Our starting design is a 68-residue helical minibinder, and its target is acyl-coenzyme A thioesterase 13 from spider mites (Tetranychidae). Every structure and outcome here comes from computation, so all statements about binding are predictions.

Target sequence: MSTPVLSVIRTLMKKRIERDNFDKILEKVVITNAGQGKLTAEMIVGQEHSNRSQNIHGGLIATLIDVLSTLALASTDVESSPDLNNFTESASASVQLNVTYIRPVSVGQTLLIECNTLNRGRTMAYLSVDLFNKNDGKLIARGSHTKILFTKTHSE

Starting binder sequence: SKYEFSILKFMLREMKDMVEESGDPELIKRYYKVKKQVEKVGENVDPKMFNYFVKALDDIVDEVLANQ

This is the structural model for those sequences.
């Protein structure tokens, strides 16, 4: 069962996976909830996600933080749009991505990813992400993500 | 509702190119069948019909992605 906002966010993710070769590595991410600048997702760590030690690659954690927090932010755009017919995601660029790596996660284990929009102003958005090992509840990594928002043009 | 109808139109728009580019005549047929059903219901779509259409479109796209 999908909420209207979650349906839009999942569609944006699927489009990203289909269109952007780099983002295809995220195809196994399952977004479970989205709205009000928040997003939760899960992913089983596969071999394609791992380093030589059979733990999730640190670069992939950074990619998850980048992409999923951006979709969390996008949920605020969706909710502020009374008609999605001409909706497009707001243009933005990352200006800072910070990751603190705390614990490894092995192939076969499940990540639980929780994204929050801490604040969205006119020109800047401040986002946070916590990643947990769903199997034992322990914190894996914590990220902060700052984005500059470009002036919205009228959708046509 | 008007809002739910607009989301279905958004989904149809975003999925069109990937479905057509798949080259799978059965997936394309299913997509345009759903599109026509959504357009016929229009703003009268209720939550049950909304969930039905969302699942139908998600299934089509998931099959497109699986066949890549």
């Amino acid at each position: 069962m999908s909420t209207p906002v979650l349906s839009v966010i999942r569609t944006l993710m699927k489009k990203r996976i289909e269109r952007d070769n780099f983002d295809k590595i995220l195809e196994k991410v399952v977004i479970t909830n989205a709205g009000q600048g928040k997003l939760t997702a899960e992913m089983i760590v596969g071999q394609e996600h791992s380093n030589r030690s059979q733990n999730i690659h640190g670069g992939l954690i950074a990619t998850l933080i980048d992409v999923l927090s951006t979709l969390a932010l996008a949920s605020t755009d969706v909710e502020s749009s009374p008609d999605l017919n001409n909706f497009t995601e707001s243009a933005s660029a990352s200006v800072q991505l910070n990751v603190t790596y705390i614990r490894p996660v092995s192939v076969g284990q499940t990540l639980l990813i929780e994204c929050n929009t801490l604040n969205r102003g006119r020109t800047m958005a401040y986002l946070s992400v916590d990643l947990f090992n769903k199997n034992d509840g322990k914190l894996i990594a914590r990220g902060s993500h700052t984005k500059i928002l470009f002036t919205k043009t009228h959708s046509e | 509702s008007k809002y739910e109808f607009s989301i279905l139109k958004f989904m149809l728009r975003e999925m069109k190119d990937m479905v057509e580019e798949s080259g799978d005549p059965e997936l394309i047929k299913r997509y345009y069948k759903v599109k026509k059903q959504v357009e016929k219901v229009g703003e009268n779509v209720d939550p049950k019909m909304f969930n039905y259409f969302v699942k139908a479109l998600d299934d089509i796209v998931d099959e497109v992605l699986a066949n890549q």

The binder lays its first and third helices against the target's N-terminal helix and a nearby loop. On the first helix, Ile7 and Phe10 rest on a largely nonpolar patch that includes target Val8 and Leu84, while Ser6 and Arg13 hydrogen-bond to the loop's backbone. On the third, Phe50 covers target Pro4, and Asp58 and Asp62 form salt bridges with target Lys14.

We compare each variant with the working design, meaning the best one so far.

## Leucine at position 7

We begin with I7L, and the modelled interface deteriorates. Binder Ile7 lies against target Pro4, Val8 and Leu84. Leucine keeps these neighbours and adds target Ser7, while binder Tyr3 picks up Pro4. The contacts alone don't explain the decline, though leucine branches farther from the backbone and may fit differently. We keep isoleucine.

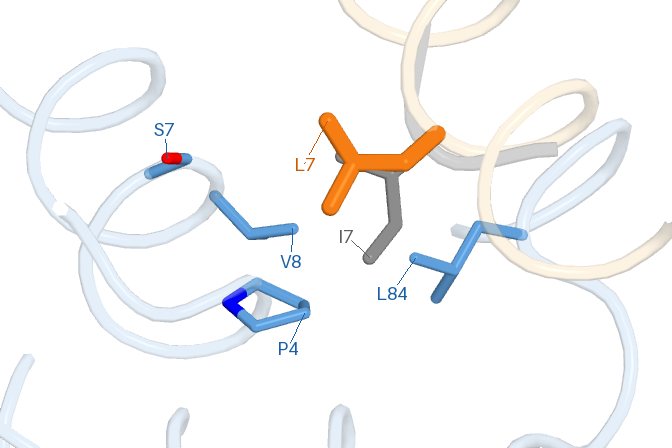
I7L beside target Pro4, Ser7, Val8 and Leu84, with the old side chain gray, the new one orange and target residues blue. The close-ups each come from a single predicted structure, whose polar contacts are dashed; the discussion ignores those that don't recur across predictions.

## Arginine at position 3

With Y3R, the modelled interface is essentially unchanged. Binder Tyr3 leans on target Leu84, whereas arginine hydrogen-bonds to the backbone of target Val78 and Ser81. Binder Met11 also settles against target Thr11. The new interactions seem to make up for the lost packing and no more, so tyrosine stays.

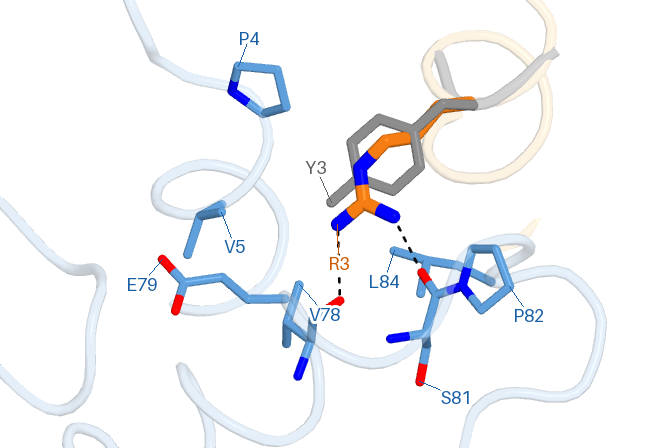
Y3R with target Val78, Ser81 and Leu84.

## Asparagine at position 58

D58N makes the modelled interface deteriorate. On the binder's third helix, Asp58 forms a salt bridge with target Lys14, which asparagine only grazes. The two side chains are nearly the same size, so the missing negative charge is the likely cause. Aspartate remains.

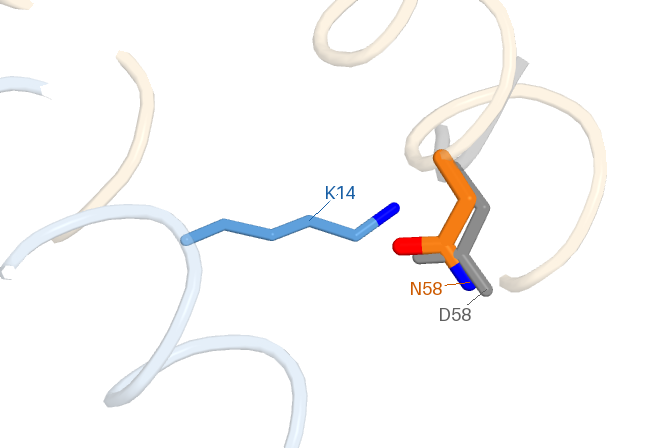
D58N next to target Lys14.

## Leucine at position 10

Next comes F10L, and the modelled interface deteriorates sharply. The ring of binder Phe10 spans target Val8, Thr11, Leu12, Leu84 and Phe87, while leucine reaches only Val8 and Phe87. Binder Ser6 also loses its hydrogen bond to the loop, and new contacts elsewhere don't compensate. Leucine is probably too small to bridge the target's helix and loop, and we retain phenylalanine.

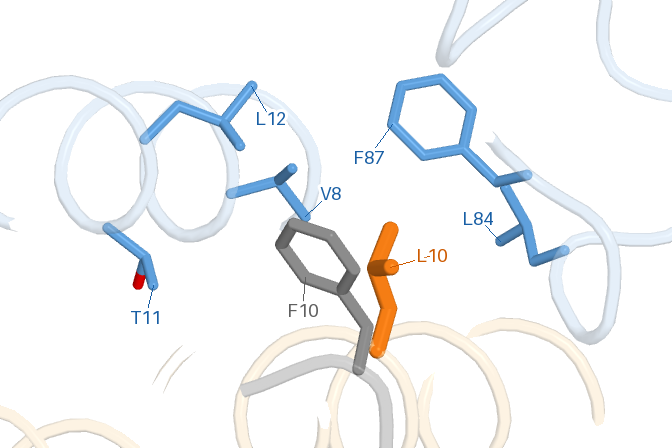
F10L among target Val8, Thr11, Leu12, Leu84 and Phe87.

## Isoleucine at position 11

Under M11I, the modelled interface deteriorates. Both methionine and isoleucine merely brush target Ser7 and Thr11, so the contacts offer no explanation. Isoleucine may be less comfortable within the binder's helix, but that is conjecture. Met11 stays.

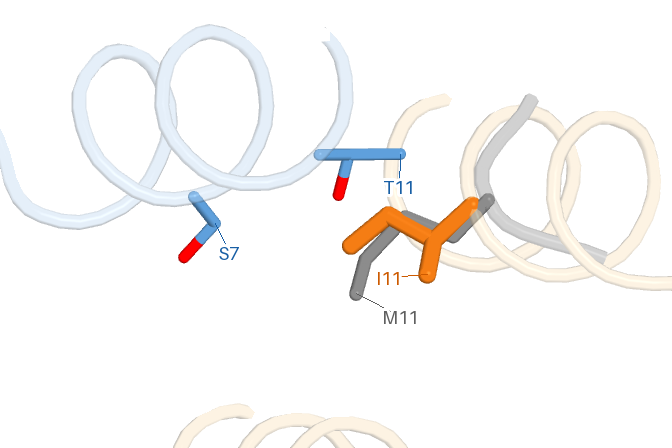
M11I near target Ser7 and Thr11.

## Phenylalanine at position 15

With M15F, the modelled interface improves. Binder Met15 hardly reaches target Thr11, but phenylalanine rests against both Thr11 and Lys14. Lysine has a long hydrocarbon stem beneath its charge, and a broad ring plausibly covers that surface well. Elsewhere, binder Tyr3 meets target Pro4, and binder Glu14 gains a backbone hydrogen bond with target Lys15. This becomes the working design.

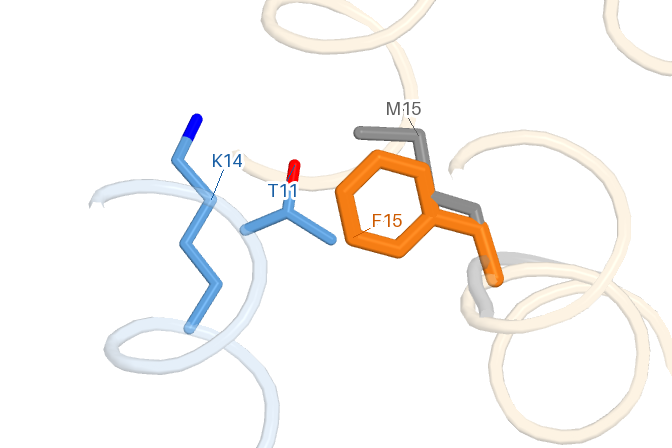
M15F beside target Thr11 and Lys14.

## Phenylalanine at position 3

Y3F leads the modelled interface to deteriorate. The binder's ring still sits on target Pro4 and Leu84, although binder Ser6 slips off target Asp83. Only a hydroxyl is removed. Since arginine was tolerated here, a polar tip may suit this spot, but the contacts show no hydrogen bond from tyrosine to confirm that. We keep Tyr3.

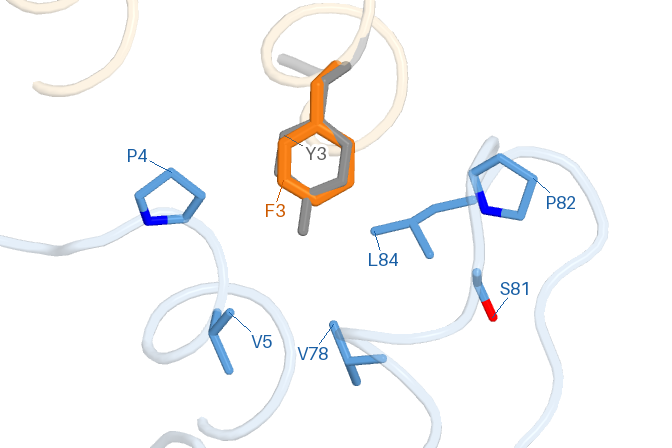
Y3F with target Pro4, Pro82 and Leu84.

## Positions 58 and 61

Now we take D58W/V61Q, and the modelled interface deteriorates markedly. Tryptophan trades the salt bridge to target Lys14 for packing against target Ser7, Arg10 and Lys14. Glutamine touches Lys14 as valine did, but binder Phe15 and Leu65 both lose that lysine. Lost charge and added bulk may each matter, and we cannot divide the blame between the mutations. Neither is kept.

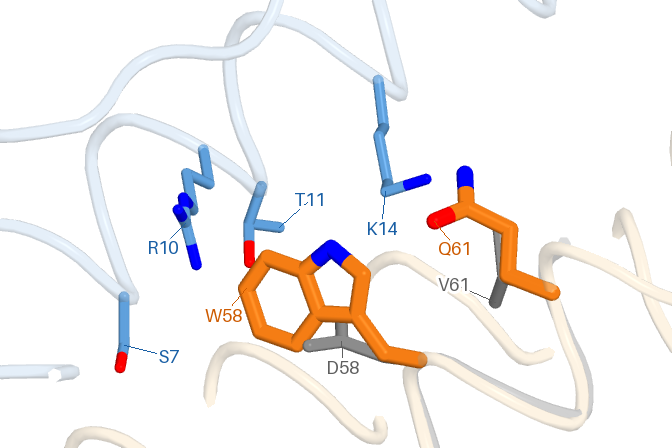
D58W/V61Q near target Ser7, Arg10 and Lys14.

## Phenylalanine at position 6

The modelled interface deteriorates steeply with S6F. Binder Ser6 nestles against target Asp83 and Leu84 and hydrogen-bonds to the Leu84 backbone. Phenylalanine touches only Asp83. It has no hydroxyl to offer and is probably too bulky to sit so close to the loop, so serine remains.

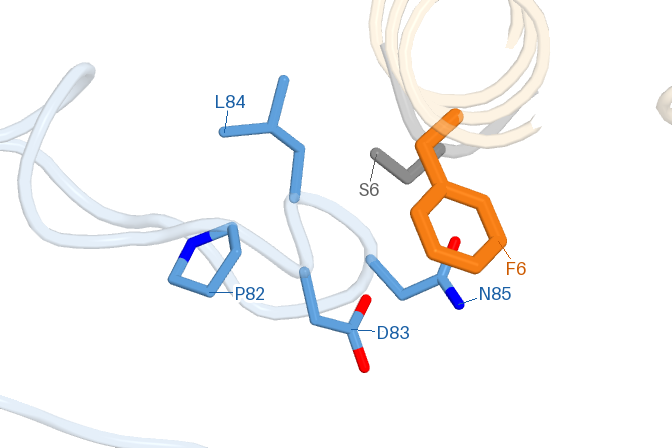
S6F against the target loop from Pro82 to Asn85.

## Aspartate at position 50

For F50D, the modelled interface deteriorates substantially. Binder Phe50 covers target Pro4, a favourable pairing of aromatic and proline rings. Aspartate, short and charged, finds no lasting partner. Over on the first helix, binder Ser6 loses its hold on target Asp83 and Leu84, suggesting that Phe50 helps position this whole end of the binder. It stays.

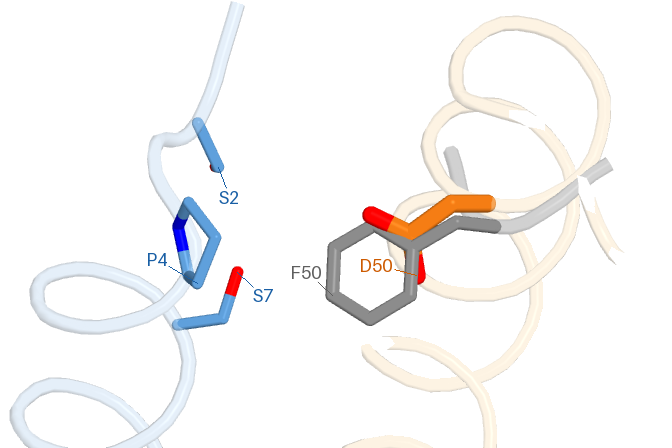
F50D near target Ser2, Pro4 and Ser7.

## Lysine at position 14

We reverse a charge with E14K, and the modelled interface deteriorates strongly. The binder's new lysine keeps glutamate's contacts with target Thr11 and Lys15, including the backbone hydrogen bond. However, binder Val61 and Leu65 come away from target Lys14. A positive charge facing this lysine-rich helix is probably repelled, and we keep Glu14.

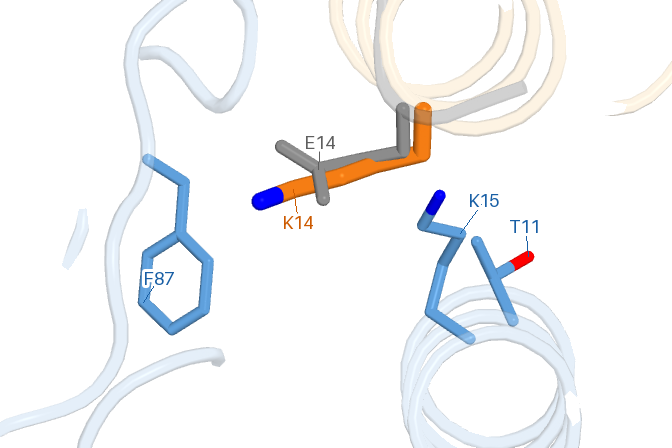
E14K beside target Thr11 and Lys15.

## Leucine at position 7, with Phe15 present

When I7L is made in the current working design, the modelled interface again deteriorates. Leucine adds target Ser7 to isoleucine's contacts as before, and this time binder Phe50 loses target Pro4. Leucine's shape may disturb the packing around that proline. Ile7 is retained.

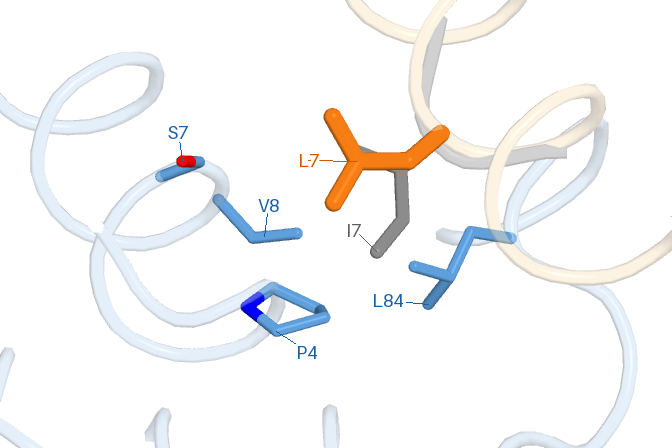
I7L among target Pro4, Ser7, Val8 and Leu84.

## Leucine at position 10, with Phe15 present

F10L also returns, and the modelled interface deteriorates severely. Leucine holds target Leu84 and Phe87 but gives up Val8 and Thr11, and binder Ser6 detaches from the loop. The surviving contacts differ from the earlier attempt, yet in both cases leucine covers only part of what the ring covers. Phe10 stays.

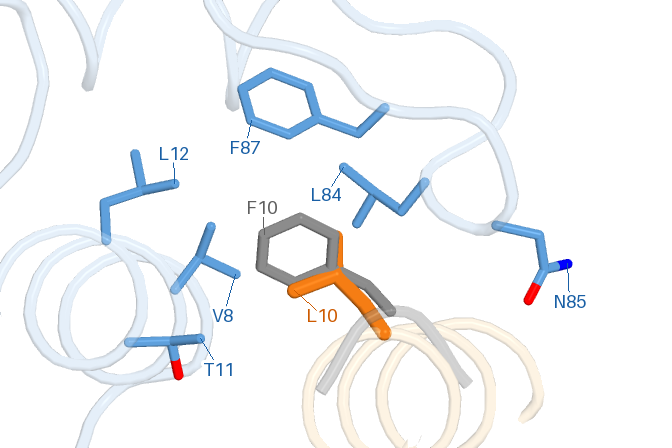
F10L with target Val8, Thr11, Leu84 and Phe87.

## Glutamate at position 58

D58E improves the modelled interface. Where aspartate pairs with target Lys14, glutamate forms a salt bridge with target Arg10 and still lies along Lys14. The extra methylene appears to let one acidic side chain engage both basic residues. We carry Glu58 forward alongside Phe15.

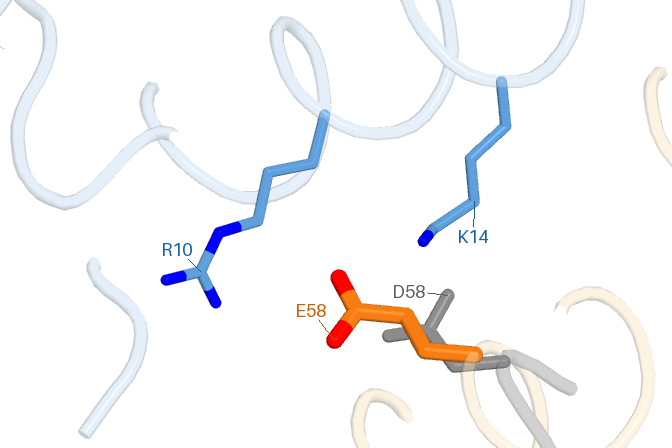
D58E with target Arg10 and Lys14.

## Positions 14 and 68

With E14K/Q68L, the modelled interface deteriorates greatly. The binder's lysine keeps target Thr11 but loses Lys15. At the binder's tail, Gln68 only skims target Lys24, whereas leucine rests on target Glu18. Binder Ser6 also loses its hydrogen bond to target Leu84, and Phe10 leaves that residue. E14K was damaging alone and is the likelier cause, while the effect of Q68L is unresolved. We discard both.

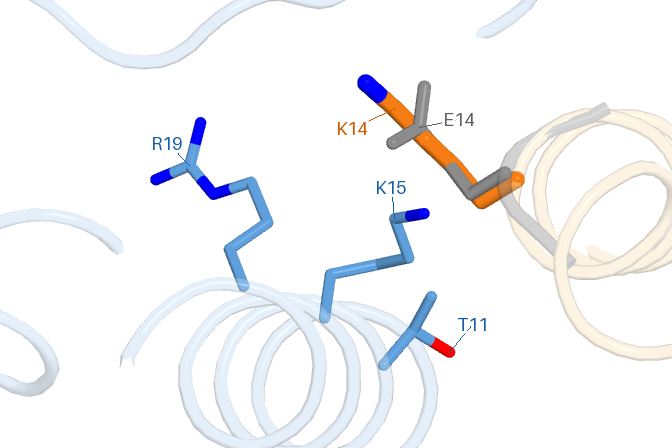
E14K near target Thr11, Lys15 and Arg19.

## Arginine at position 58

E58R causes the modelled interface to deteriorate drastically. Binder Glu58 engages target Arg10 and Lys14, but with arginine the prediction cannot place the binder reliably, so we have no new contacts to read. Repulsion from those basic residues is a reasonable inference, in line with the decline when asparagine removed the charge. Glutamate remains.

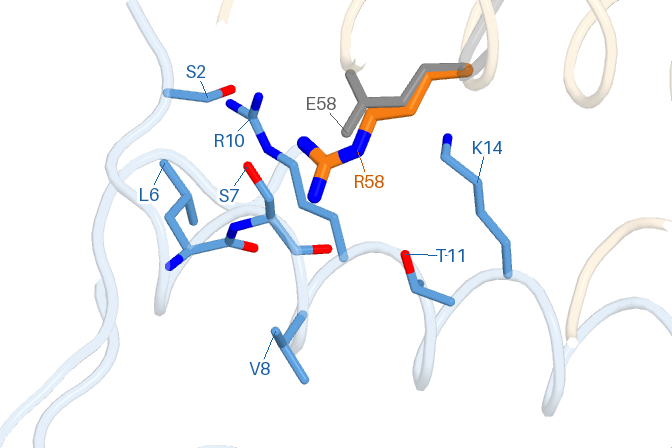
E58R laid onto the working design's pose, near target Arg10 and Lys14.

## Positions 7 and 61

Two side chains shrink in I7V/V61A, and the modelled interface improves. Val7 keeps isoleucine's contacts with target Pro4, Val8 and Leu84, while Ala61 largely withdraws from target Lys14. Elsewhere, binder Tyr3 gains target Pro82, and binder Asn51 hydrogen-bonds to the backbone of target Ser2. Less bulk may let the binder settle differently, but neither mutation is tested alone, so we cannot assign the credit. Both enter the working design.

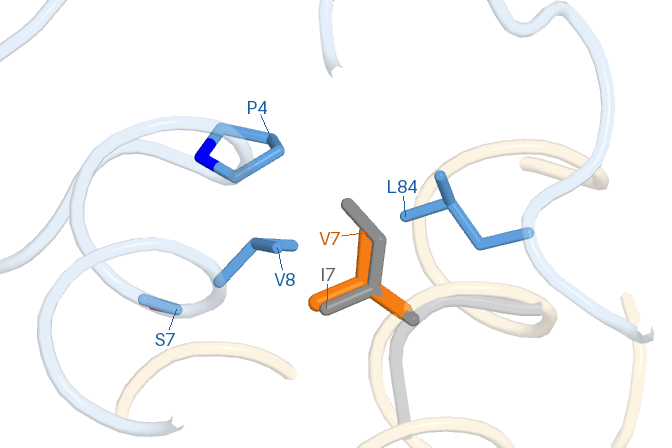
I7V beside target Pro4, Ser7, Val8 and Leu84.

## Positions 7 and 51

After V7Y/N51L, the modelled interface deteriorates heavily. Tyrosine touches target Pro4, Val8 and Leu84 just as valine does, but binder Tyr3 and Ser6 lose target Pro82 and Asp83, respectively. Leu51 gives up asparagine's contact with target Met1 and its hydrogen bond to Ser2. A salt bridge from binder Glu14 to target Lys15 does not offset this. Crowding at position 7, the lost hydrogen bond or both could be responsible, and neither mutation is kept.

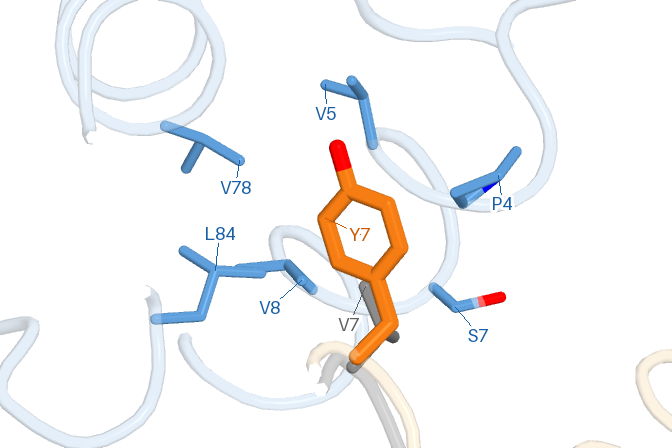
V7Y among target Pro4, Val8, Val78 and Leu84.

## Tyrosine at position 15

F15Y leaves the modelled interface about level. The binder's tyrosine preserves the ring's packing on target Thr11 and Lys14 and adds a hydrogen bond to Thr11. That bond may only repay the cost of taking the hydroxyl out of water. We stay with Phe15.

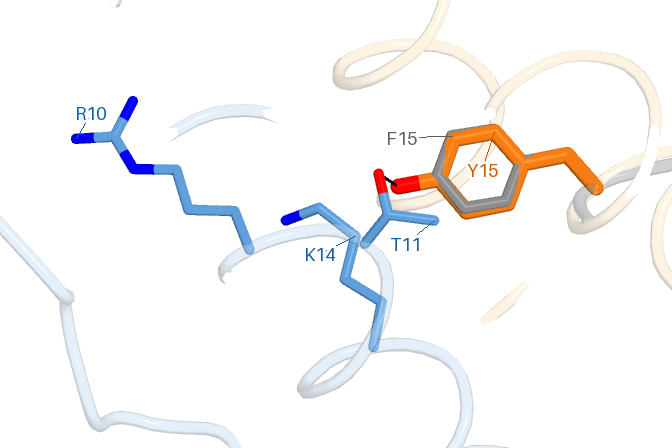
F15Y near target Arg10, Thr11 and Lys14.

## The resulting design

The best design overall carries I7V/M15F/D58E/V61A. Its modelled interface is confidently predicted and much improved over the start.

Final binder sequence: SKYEFSVLKFMLREFKDMVEESGDPELIKRYYKVKKQVEKVGENVDPKMFNYFVKALEDIADEVLANQ

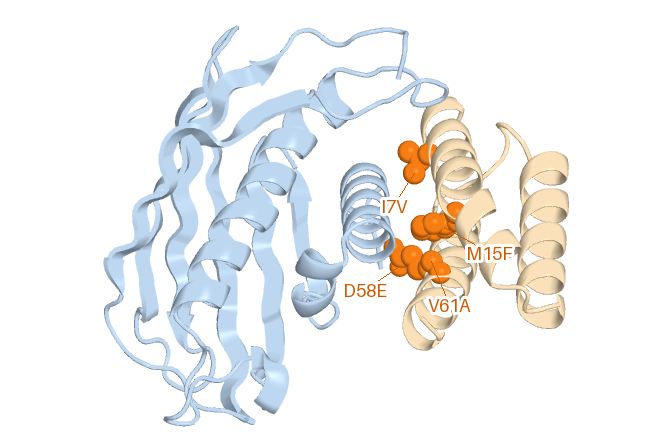
The whole final complex, with the target pale blue, the binder pale orange and the side chains that differ from the start as orange spheres.

## What this target wants

The predictions favor aromatic rings at three binder positions: Phe10 between the target's helix and loop, Phe50 over target Pro4, and phenylalanine or tyrosine at 15 against target Thr11 and Lys14. They also favor acids facing the target's basic helix, with Glu58 reaching Arg10 and Glu14 beside Lys15. Binder Asp62 and Arg13 supply a salt bridge and backbone hydrogen bonds, though neither is varied here.

Near the target loop, the models prefer a small serine at binder position 6 and accept tyrosine or arginine at 3 more readily than phenylalanine. A compact, beta-branched residue suits position 7, with valine favored in combination with Ala61, and Asn51 then reaches the target's N-terminus.

The changes to avoid, by these predictions, are positive charge at binder positions 14 and 58, loss of the acid at 58, a bulky ring at 6, leucine at 7 or 10, isoleucine at 11 and aspartate at 50.